Mutating a nanobody against the response regulator PhoB

Target, the OmpR-family phosphate regulon response regulator PhoB from the Patescibacteria group: MTDTRFILVAEDDPVLKNLLGHTFAGKYQTLYASNGQEALDLFEANKPAAVLLDLMMPGVDGFAVIEGIRKRTDEYKGVPIIVVSNLGQQKDIDRAKTLGANEYLVKAEVSVEEIVAKIESVLQGTTPAV

Starting binder, a 122-residue nanobody: QVQLVESGGGSVQPGESLRLSCQASGRVSSNFAMAWYRQAPGKQRELVARIIADGRANYGDSAWGRFTISRDNTRNTVYLQMTSLNVEDTAVYYCNGDEIIPTGTYRFNVYWGRGTQVTVSS

Computed backbone of the complex, before any changes:
């Protein structure tokens, strides 16, 4: 049986979504959100094991998604959140980490393979809730 | 190498309209996304609008309902039509582009223009 844990991907880039879907096919299930409100709805419905998040989503900004997850009162408040963004200013990085992001990856500074490796690392470090 | 060149900035009065354009020079991929960001003095740079290659557009909160992003893929040009401008819209507006290309590994290419000043004052 494959691992039934979900990876929530709140990102609208179709190439990145395709690469992630291919990479994780048969290992994990990926859920795709096209906006911040959909990300929060999918999080509530599916309790993913990790979140990959673009800060610049329509509707509900990515900072609000981080805050919404970290305000939970259950064990899912601690889910690993990896941010990916075009914004590389220290103020944006600091704000995301203060709100509770575990990692902040600037698109200009990383490869897609490095994003994949970060996701796999956090998944191997988590224990499914019972 | 891709270069982004903005134009159309200037000084206007509150309630007026302005149209920004940004042309990408050089070869871009079929998944090239383009965006407008802005930065007012002392503020963080913020997303105004983003348009992906298939034409779907997303807007930041400050732009919604007043600004329209569009693109001309034959000229690799993105536009921002701004209406009902107010003094809070005073900022440097930056063109942004990004794409994922396979150059050994899959990497993001991220481009920024030099910016164009928009000033709204009575």
């Amino acid at each position: 049986m494959t691992d039934t844990r979900f990876i929530l991907v709140a990102e609208d880039d179709p190439v990145l979504k395709n690469l992630l879907g291919h990479t994780f096919a048969g290992k994990y299930q990926t859920l795709y959100a096209s906006n911040g409100q959909e990300a929060l709805d999918l999080f509530e419905a599916n309790k993913p094991a990790a979140v990959l998040l673009d800060l610049m989503m329509p509707g509900v900004d990515g900072f609000a998604v981080i805050e919404g997850i970290r305000k939970r009162t259950d064990e899912y408040k601690g889910v690993p959140i990896i941010v990916v963004s075009n914004l590389g200013q220290q103020k944006d990085i600091d704000r995301a980490k203060t709100l509770g992001a575990n990692e902040y990856l600037v698109k200009a500074e990383v490869s897609v393979e490095e994003i994949v490796a970060k996701i796999e690392s956090v998944l191997q470090g988590t224990t499914p809730a019972v | 190498q891709v270069q982004l060149v903005e134009s159309g900035g200037g000084s206007v009065q509150p309630g007026e309209s302005l149209r920004l354009s940004c042309q990408a020079s050089g070869r871009v991929s079929s998944n090239f996304a383009m965006a407008w960001y802005r930065q007012a003095p002392g503020k963080q740079r913020e997303l105004v609008a983003r348009i992906i290659a298939d034409g779907r557009a997303n807007y930041g909160d400050s732009a919604w309902g007043r600004f329209t992003i569009s693109r001309d893929n034959t000229r690799n040009t993105v536009y921002l039509q701004m209406t009902s401008l107010n003094v809070e819209d005073t900022a440097v507006y930056y063109c942004n582009g990004d794409e994922i290309i396979p150059t050994g590994t899959y990497r993001f290419n991220v481009y920024w223009g030099r910016g164009t000043q928009v000033t709204v004052s009575s």

The site combined a greasy helical surface (target V15, L16, L19, V112 and I115), an acidic loop (target E11, D12 and D13) and a neighboring stretch around target N86 and K107. The binder's CDR3 covered the greasy surface, while its CDR2 lay near target D12 and P58. Numbering runs sequentially along each chain, not by an antibody scheme.

All structures and binding effects were computed rather than measured. Each trial mutated the baseline, the best design up to that point.

Trial 1 changed D to K at position 98 and Y to S at position 106. This variant was predicted to bind far less tightly than the baseline, and no reliable complex emerged. In CDR3, binder Y106 had rested on target L19, V112 and E113, while D98 hydrogen-bonded to target N86. Serine would give up the ring's coverage, and lysine might be repelled by target K107.

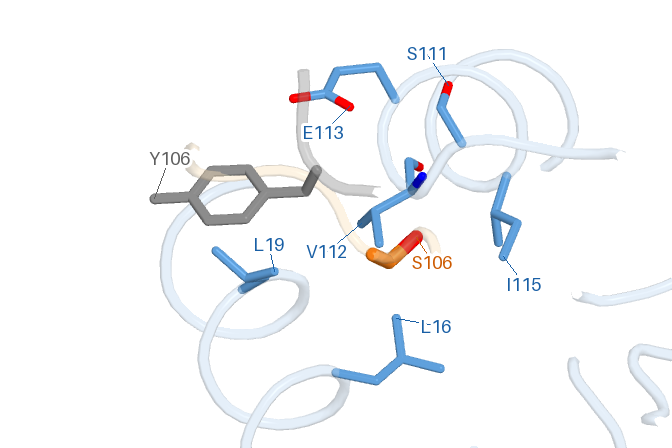
Y106S overlaid on the baseline pose near target L19, V112 and E113, with the old side chain gray, the new one orange and target residues blue. Throughout, dashed lines are the polar contacts of just the one model drawn; a bond that most other predictions lack is treated as absent in the text.

Trial 2 changed N to Q at position 31 and D to F at position 98. The resulting binder was expected to stick far worse than the baseline and could not be placed with confidence. Binder N31, in CDR1, had touched target V15. Phenylalanine cannot reproduce D98's hydrogen bond and may suit its charged surroundings poorly.

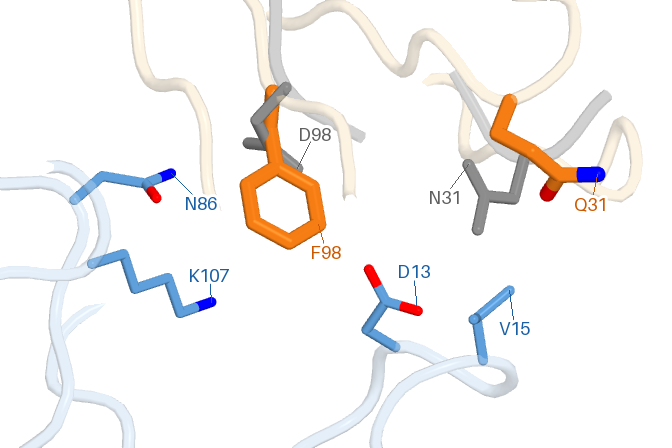
D98F and N31Q with target D13, V15, N86 and K107.

Trial 3 changed T to R at position 105, Y to K at position 106 and V to S at position 110. These mutations seemed to strongly disfavor complex formation, leaving the modelled pose uncertain. Binder T105 had touched target E113, and binder V110 had nestled against target N86, K107 and A108. Losing both the ring and the valine plausibly removed too much nonpolar surface.

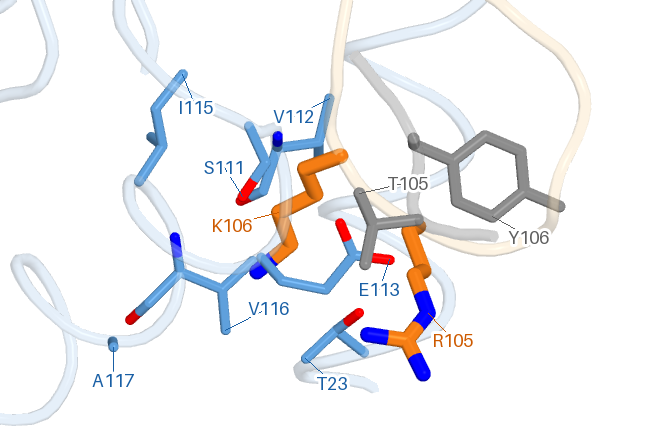
Y106K and T105R overlaid on the baseline pose near target S111, V112 and E113.

Trial 4 changed I to M at position 100, T to Y at position 105 and R to S at position 107. Incorporating these was predicted to reduce affinity sharply, with no dependable pose. Binder I100 had fitted against target V15, L16 and V112, and binder R107 against target S111. Flexible methionine may fill that space less well, but no single mutation could be blamed.

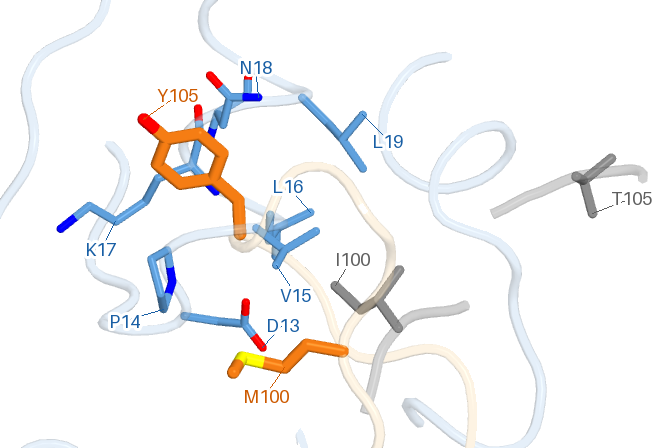
I100M and T105Y overlaid on the baseline pose near target V15, L16 and L19.

Trial 5 changed R to Q at position 50, N to Q at position 58 and F to I at position 108. The variant was computed to be a much worse binder, without a settled pose. In CDR2, R50 had sat near the like-charged target K107, and N58 had hydrogen-bonded to target D12. Binder F108 had reached target L16, K107, V112 and I115, a span isoleucine may be too short to cover.

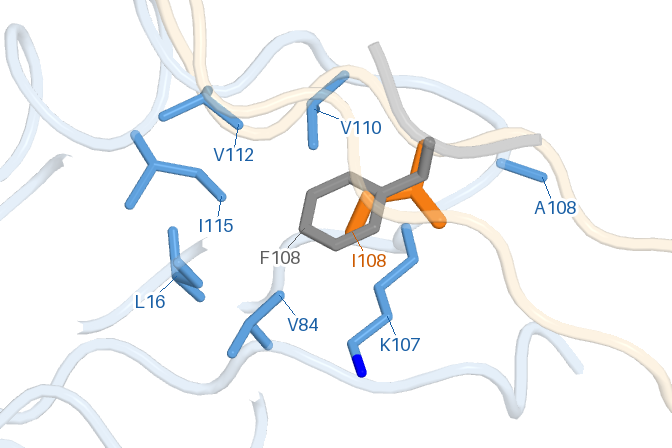
F108I overlaid on the baseline pose near target L16, K107, V112 and I115.

Trial 6 changed N to G at position 96 and Y to H at position 106. Predicted binding was far weaker than the baseline's, and the arrangement was again uncertain. Binder N96, in CDR3, had only grazed target N86. The likelier culprit was histidine, a smaller and more polar partner for target L19 and V112.

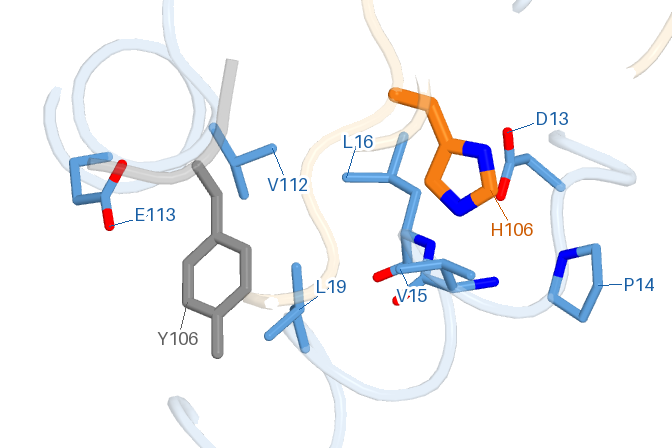
Y106H overlaid on the baseline pose near target L19, V112 and E113.

Trial 7 changed D to E at position 98 and F to S at position 108. This binder was expected to stick far worse, and no trustworthy complex formed. Glutamate preserved the charge beside target N86, whereas serine removed the ring facing target L16 and I115, probably the larger loss.

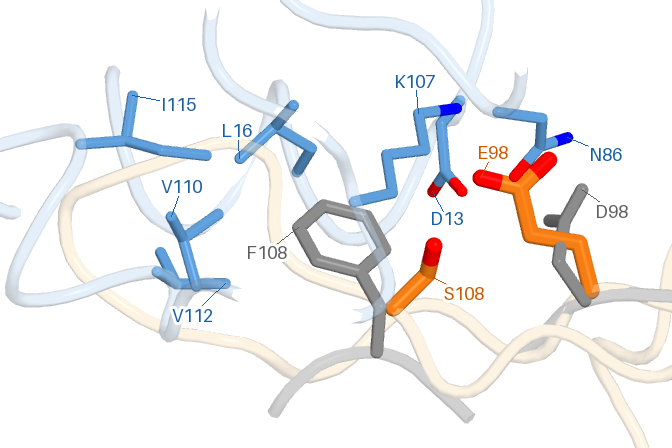
F108S and D98E overlaid on the baseline pose near target L16, N86, K107 and I115.

Trial 8 changed I to N at position 52, N to Y at position 58 and F to W at position 108. The set seemed to leave modelled complex formation about the same, and the baseline stayed. Binder N52, in CDR2, hydrogen-bonded to target D12, where isoleucine had made no lasting contact. Binder Y58 kept its predecessor's bond to that aspartate, and W108 additionally reached target V110. Extra contacts did not add up to a gain.

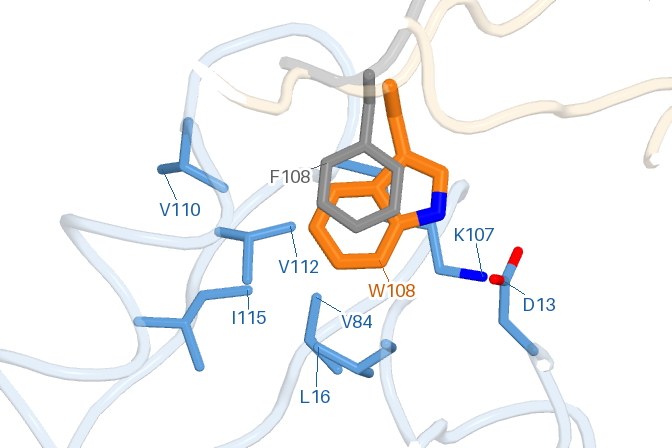
F108W with target L16, K107, V110, V112 and I115.

Trial 9 changed R to Q at position 50 and V to T at position 110. The pair was predicted to cut affinity severely and gave no credible pose. Threonine resembles valine in shape but would bring a hydroxyl toward target A108. Glutamine removed a charge near target K107, yet any relief of repulsion was apparently not enough.

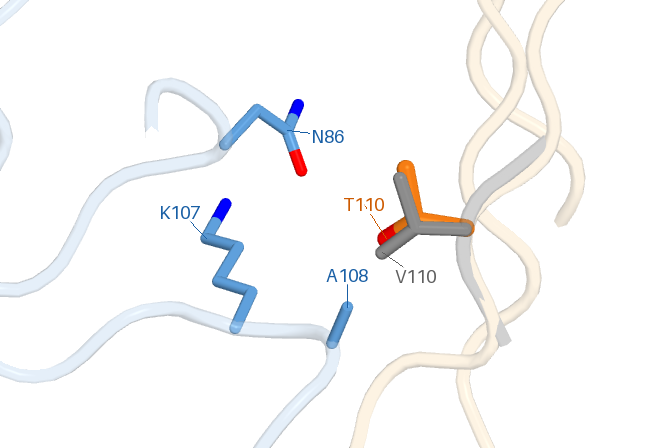
V110T overlaid on the baseline pose near target N86, K107 and A108.

Trial 10 changed D to S at position 98, R to K at position 107 and V to I at position 110. The model made this a worse binder than the baseline. Binder K107 and I110 kept their predecessors' contacts, and R50 exchanged its proximity to target K107 for a salt bridge with target D12. Binder S98, however, lost the hydrogen bond to target N86, which may explain the decline.

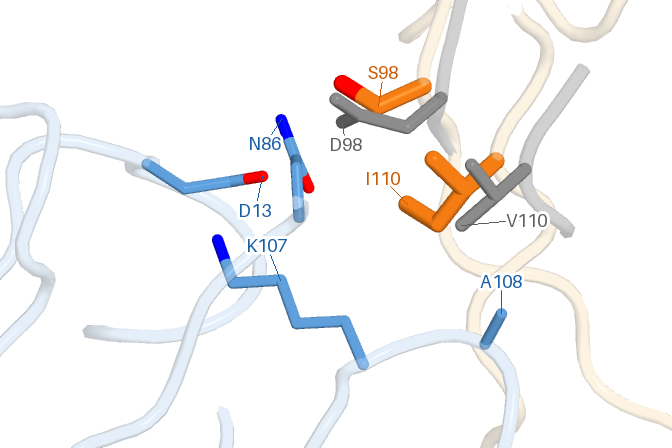
V110I and D98S with target D13, N86, K107 and A108.

Trial 11 changed D to E at position 98, Y to W at position 106 and V to I at position 110. This variant was predicted to bind more tightly and became the baseline. The longer binder E98 kept the bond to target N86 and formed a salt bridge with target K107, despite lying near acidic target E11 and D13. Binder W106 and I110 retained the old contacts with larger side chains, including backbone hydrogen bonds from position 106 to target V112 and E113. The salt bridge plausibly helped, though no mutation was tested alone.

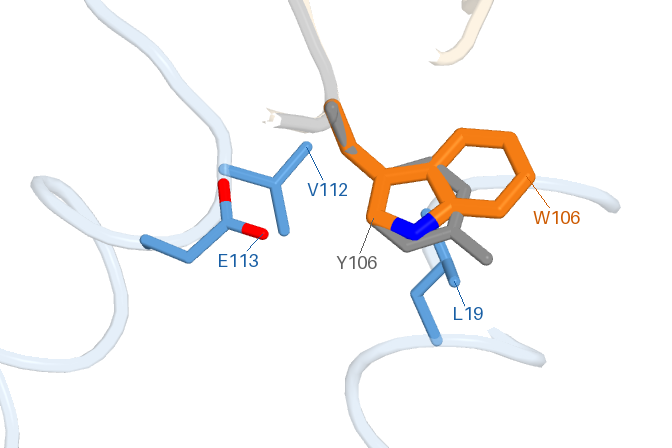
Y106W with target L19, V112 and E113.

Trial 12 changed Y to L at position 59 and I to T at position 110. The binder was expected to stick far worse than the new baseline, and its placement was unreliable. Binder Y59, in CDR2, had only brushed target P58 and G59, whereas I110 lay against target N86, K107 and A108. As in trials 3 and 9, a polar residue at binder position 110 accompanied the loss.

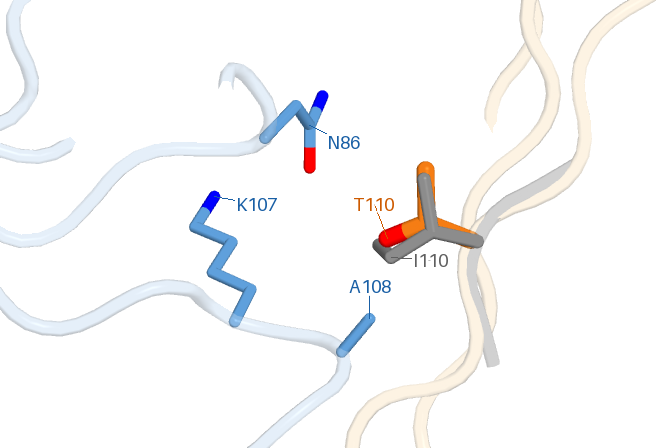
I110T overlaid on the baseline pose near target N86, K107 and A108.

Trial 13 changed I to R at position 52 and T to P at position 105. The pair seemed to favor complex formation in the model, and both were carried forward. Binder I52 had by then been touching target P14; R52 formed salt bridges with target D12 and D13, a natural match for the acidic loop. These may have outweighed the loss of N58's bond to target D12. Binder P105 touched target E113 more lightly than threonine had, although proline might stiffen CDR3.

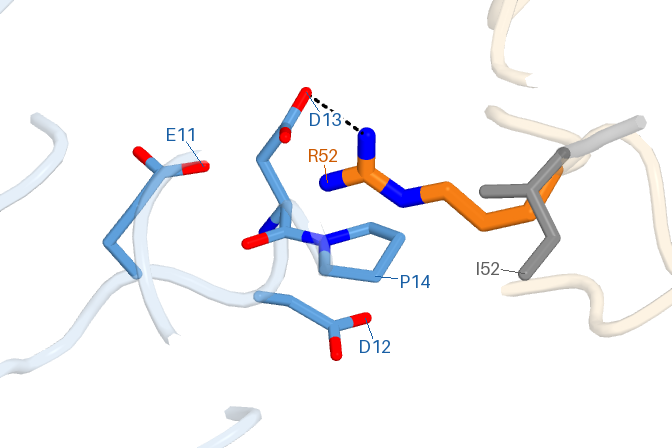
I52R with target E11, D12, D13 and P14.

Trial 14 changed N to S at position 58 and N to G at position 96. Incorporating these was predicted to boost affinity, so this design became the baseline. Binder S58 touched target P58 as asparagine had, and G96 gave up a faint contact with target N86. The contacts did not explain the gain.

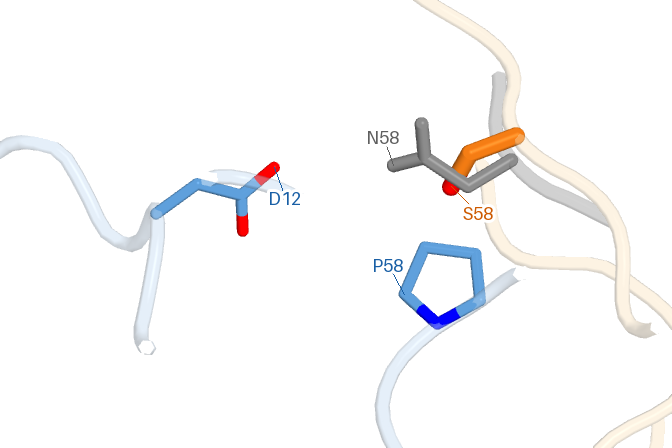
N58S with target D12 and P58.

Trial 15 changed R to Y at position 50 and F to W at position 108. The variant was computed to be a far worse binder. Binder R50 had been forming salt bridges with target D12 and D54 and a hydrogen bond to the backbone of target M56; tyrosine made no stable contact. Binder Y59 also lost its backbone bond to target G59. W108 added contact with target L16 and V112, apparently too little to compensate.

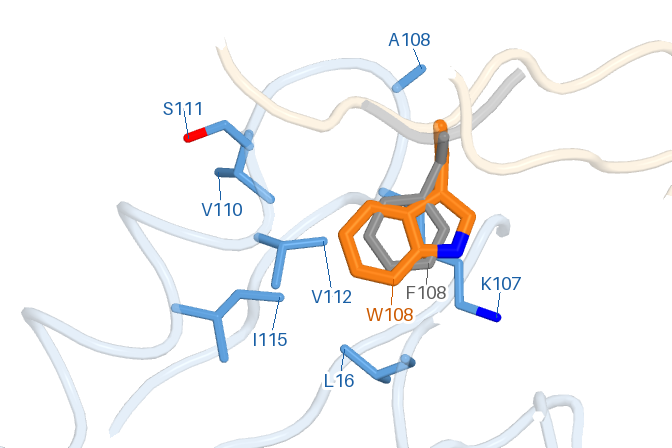
F108W with target L16, K107, V112 and I115.

Trial 16 changed S to Y at position 58 and F to W at position 108. Predicted binding was far weaker than the baseline's. Binder Y58 gained a hydrogen bond to target D12, and W108 reached target V112. However, binder R50 came near the like-charged target K107, and E98 no longer rested against that lysine. Both residues had been tolerated in trial 8, so their bulk may have suited this later interface less well.

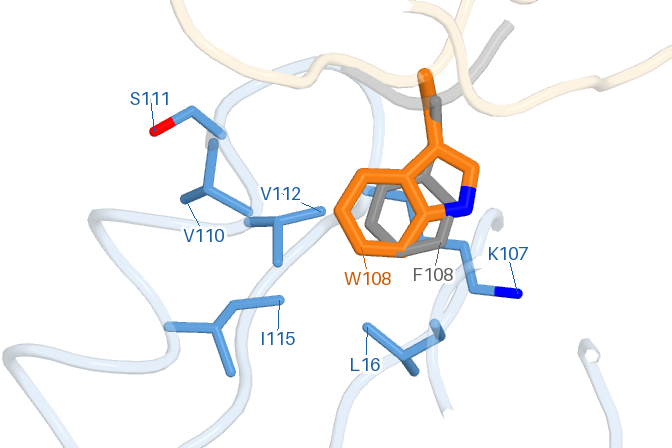
F108W with target L16, K107, V110, V112 and I115.

The best design came from trial 14 and was predicted, with a confident interface, to bind far better than the start. It carried R52, S58, G96, E98, P105, W106 and I110.

Final binder: QVQLVESGGGSVQPGESLRLSCQASGRVSSNFAMAWYRQAPGKQRELVARIRADGRASYGDSAWGRFTISRDNTRNTVYLQMTSLNVEDTAVYYCGGEEIIPTGPWRFNIYWGRGTQVTVSS

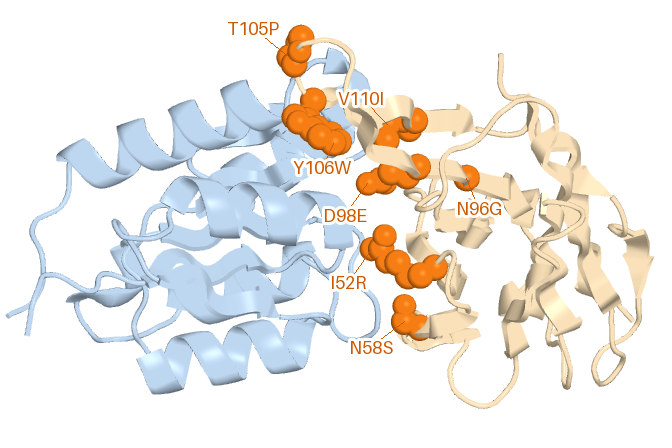
The whole final complex, with the target pale blue, the binder pale orange and side chains that differ from the start as orange spheres.

The predictions favor a binder that covers the greasy surface and complements the charges beside it. In CDR3, that means I100 against target V15 and L16, a large aromatic at position 106 against target L19 and V112, phenylalanine at position 108 against target K107 and I115, and a branched nonpolar residue at position 110 beside target A108. Arginines at binder positions 50 and 52 suit the acidic patch of target D12, D13 and D54, while glutamate at position 98 reaches target K107.

The predictions argue against small or polar residues at binder positions 106, 108 and 110, against losing R50 or the acid at position 98, and against adding bulk at positions 58 and 108 together in the final design. Because mutations always came in groups, each preference remains an inference.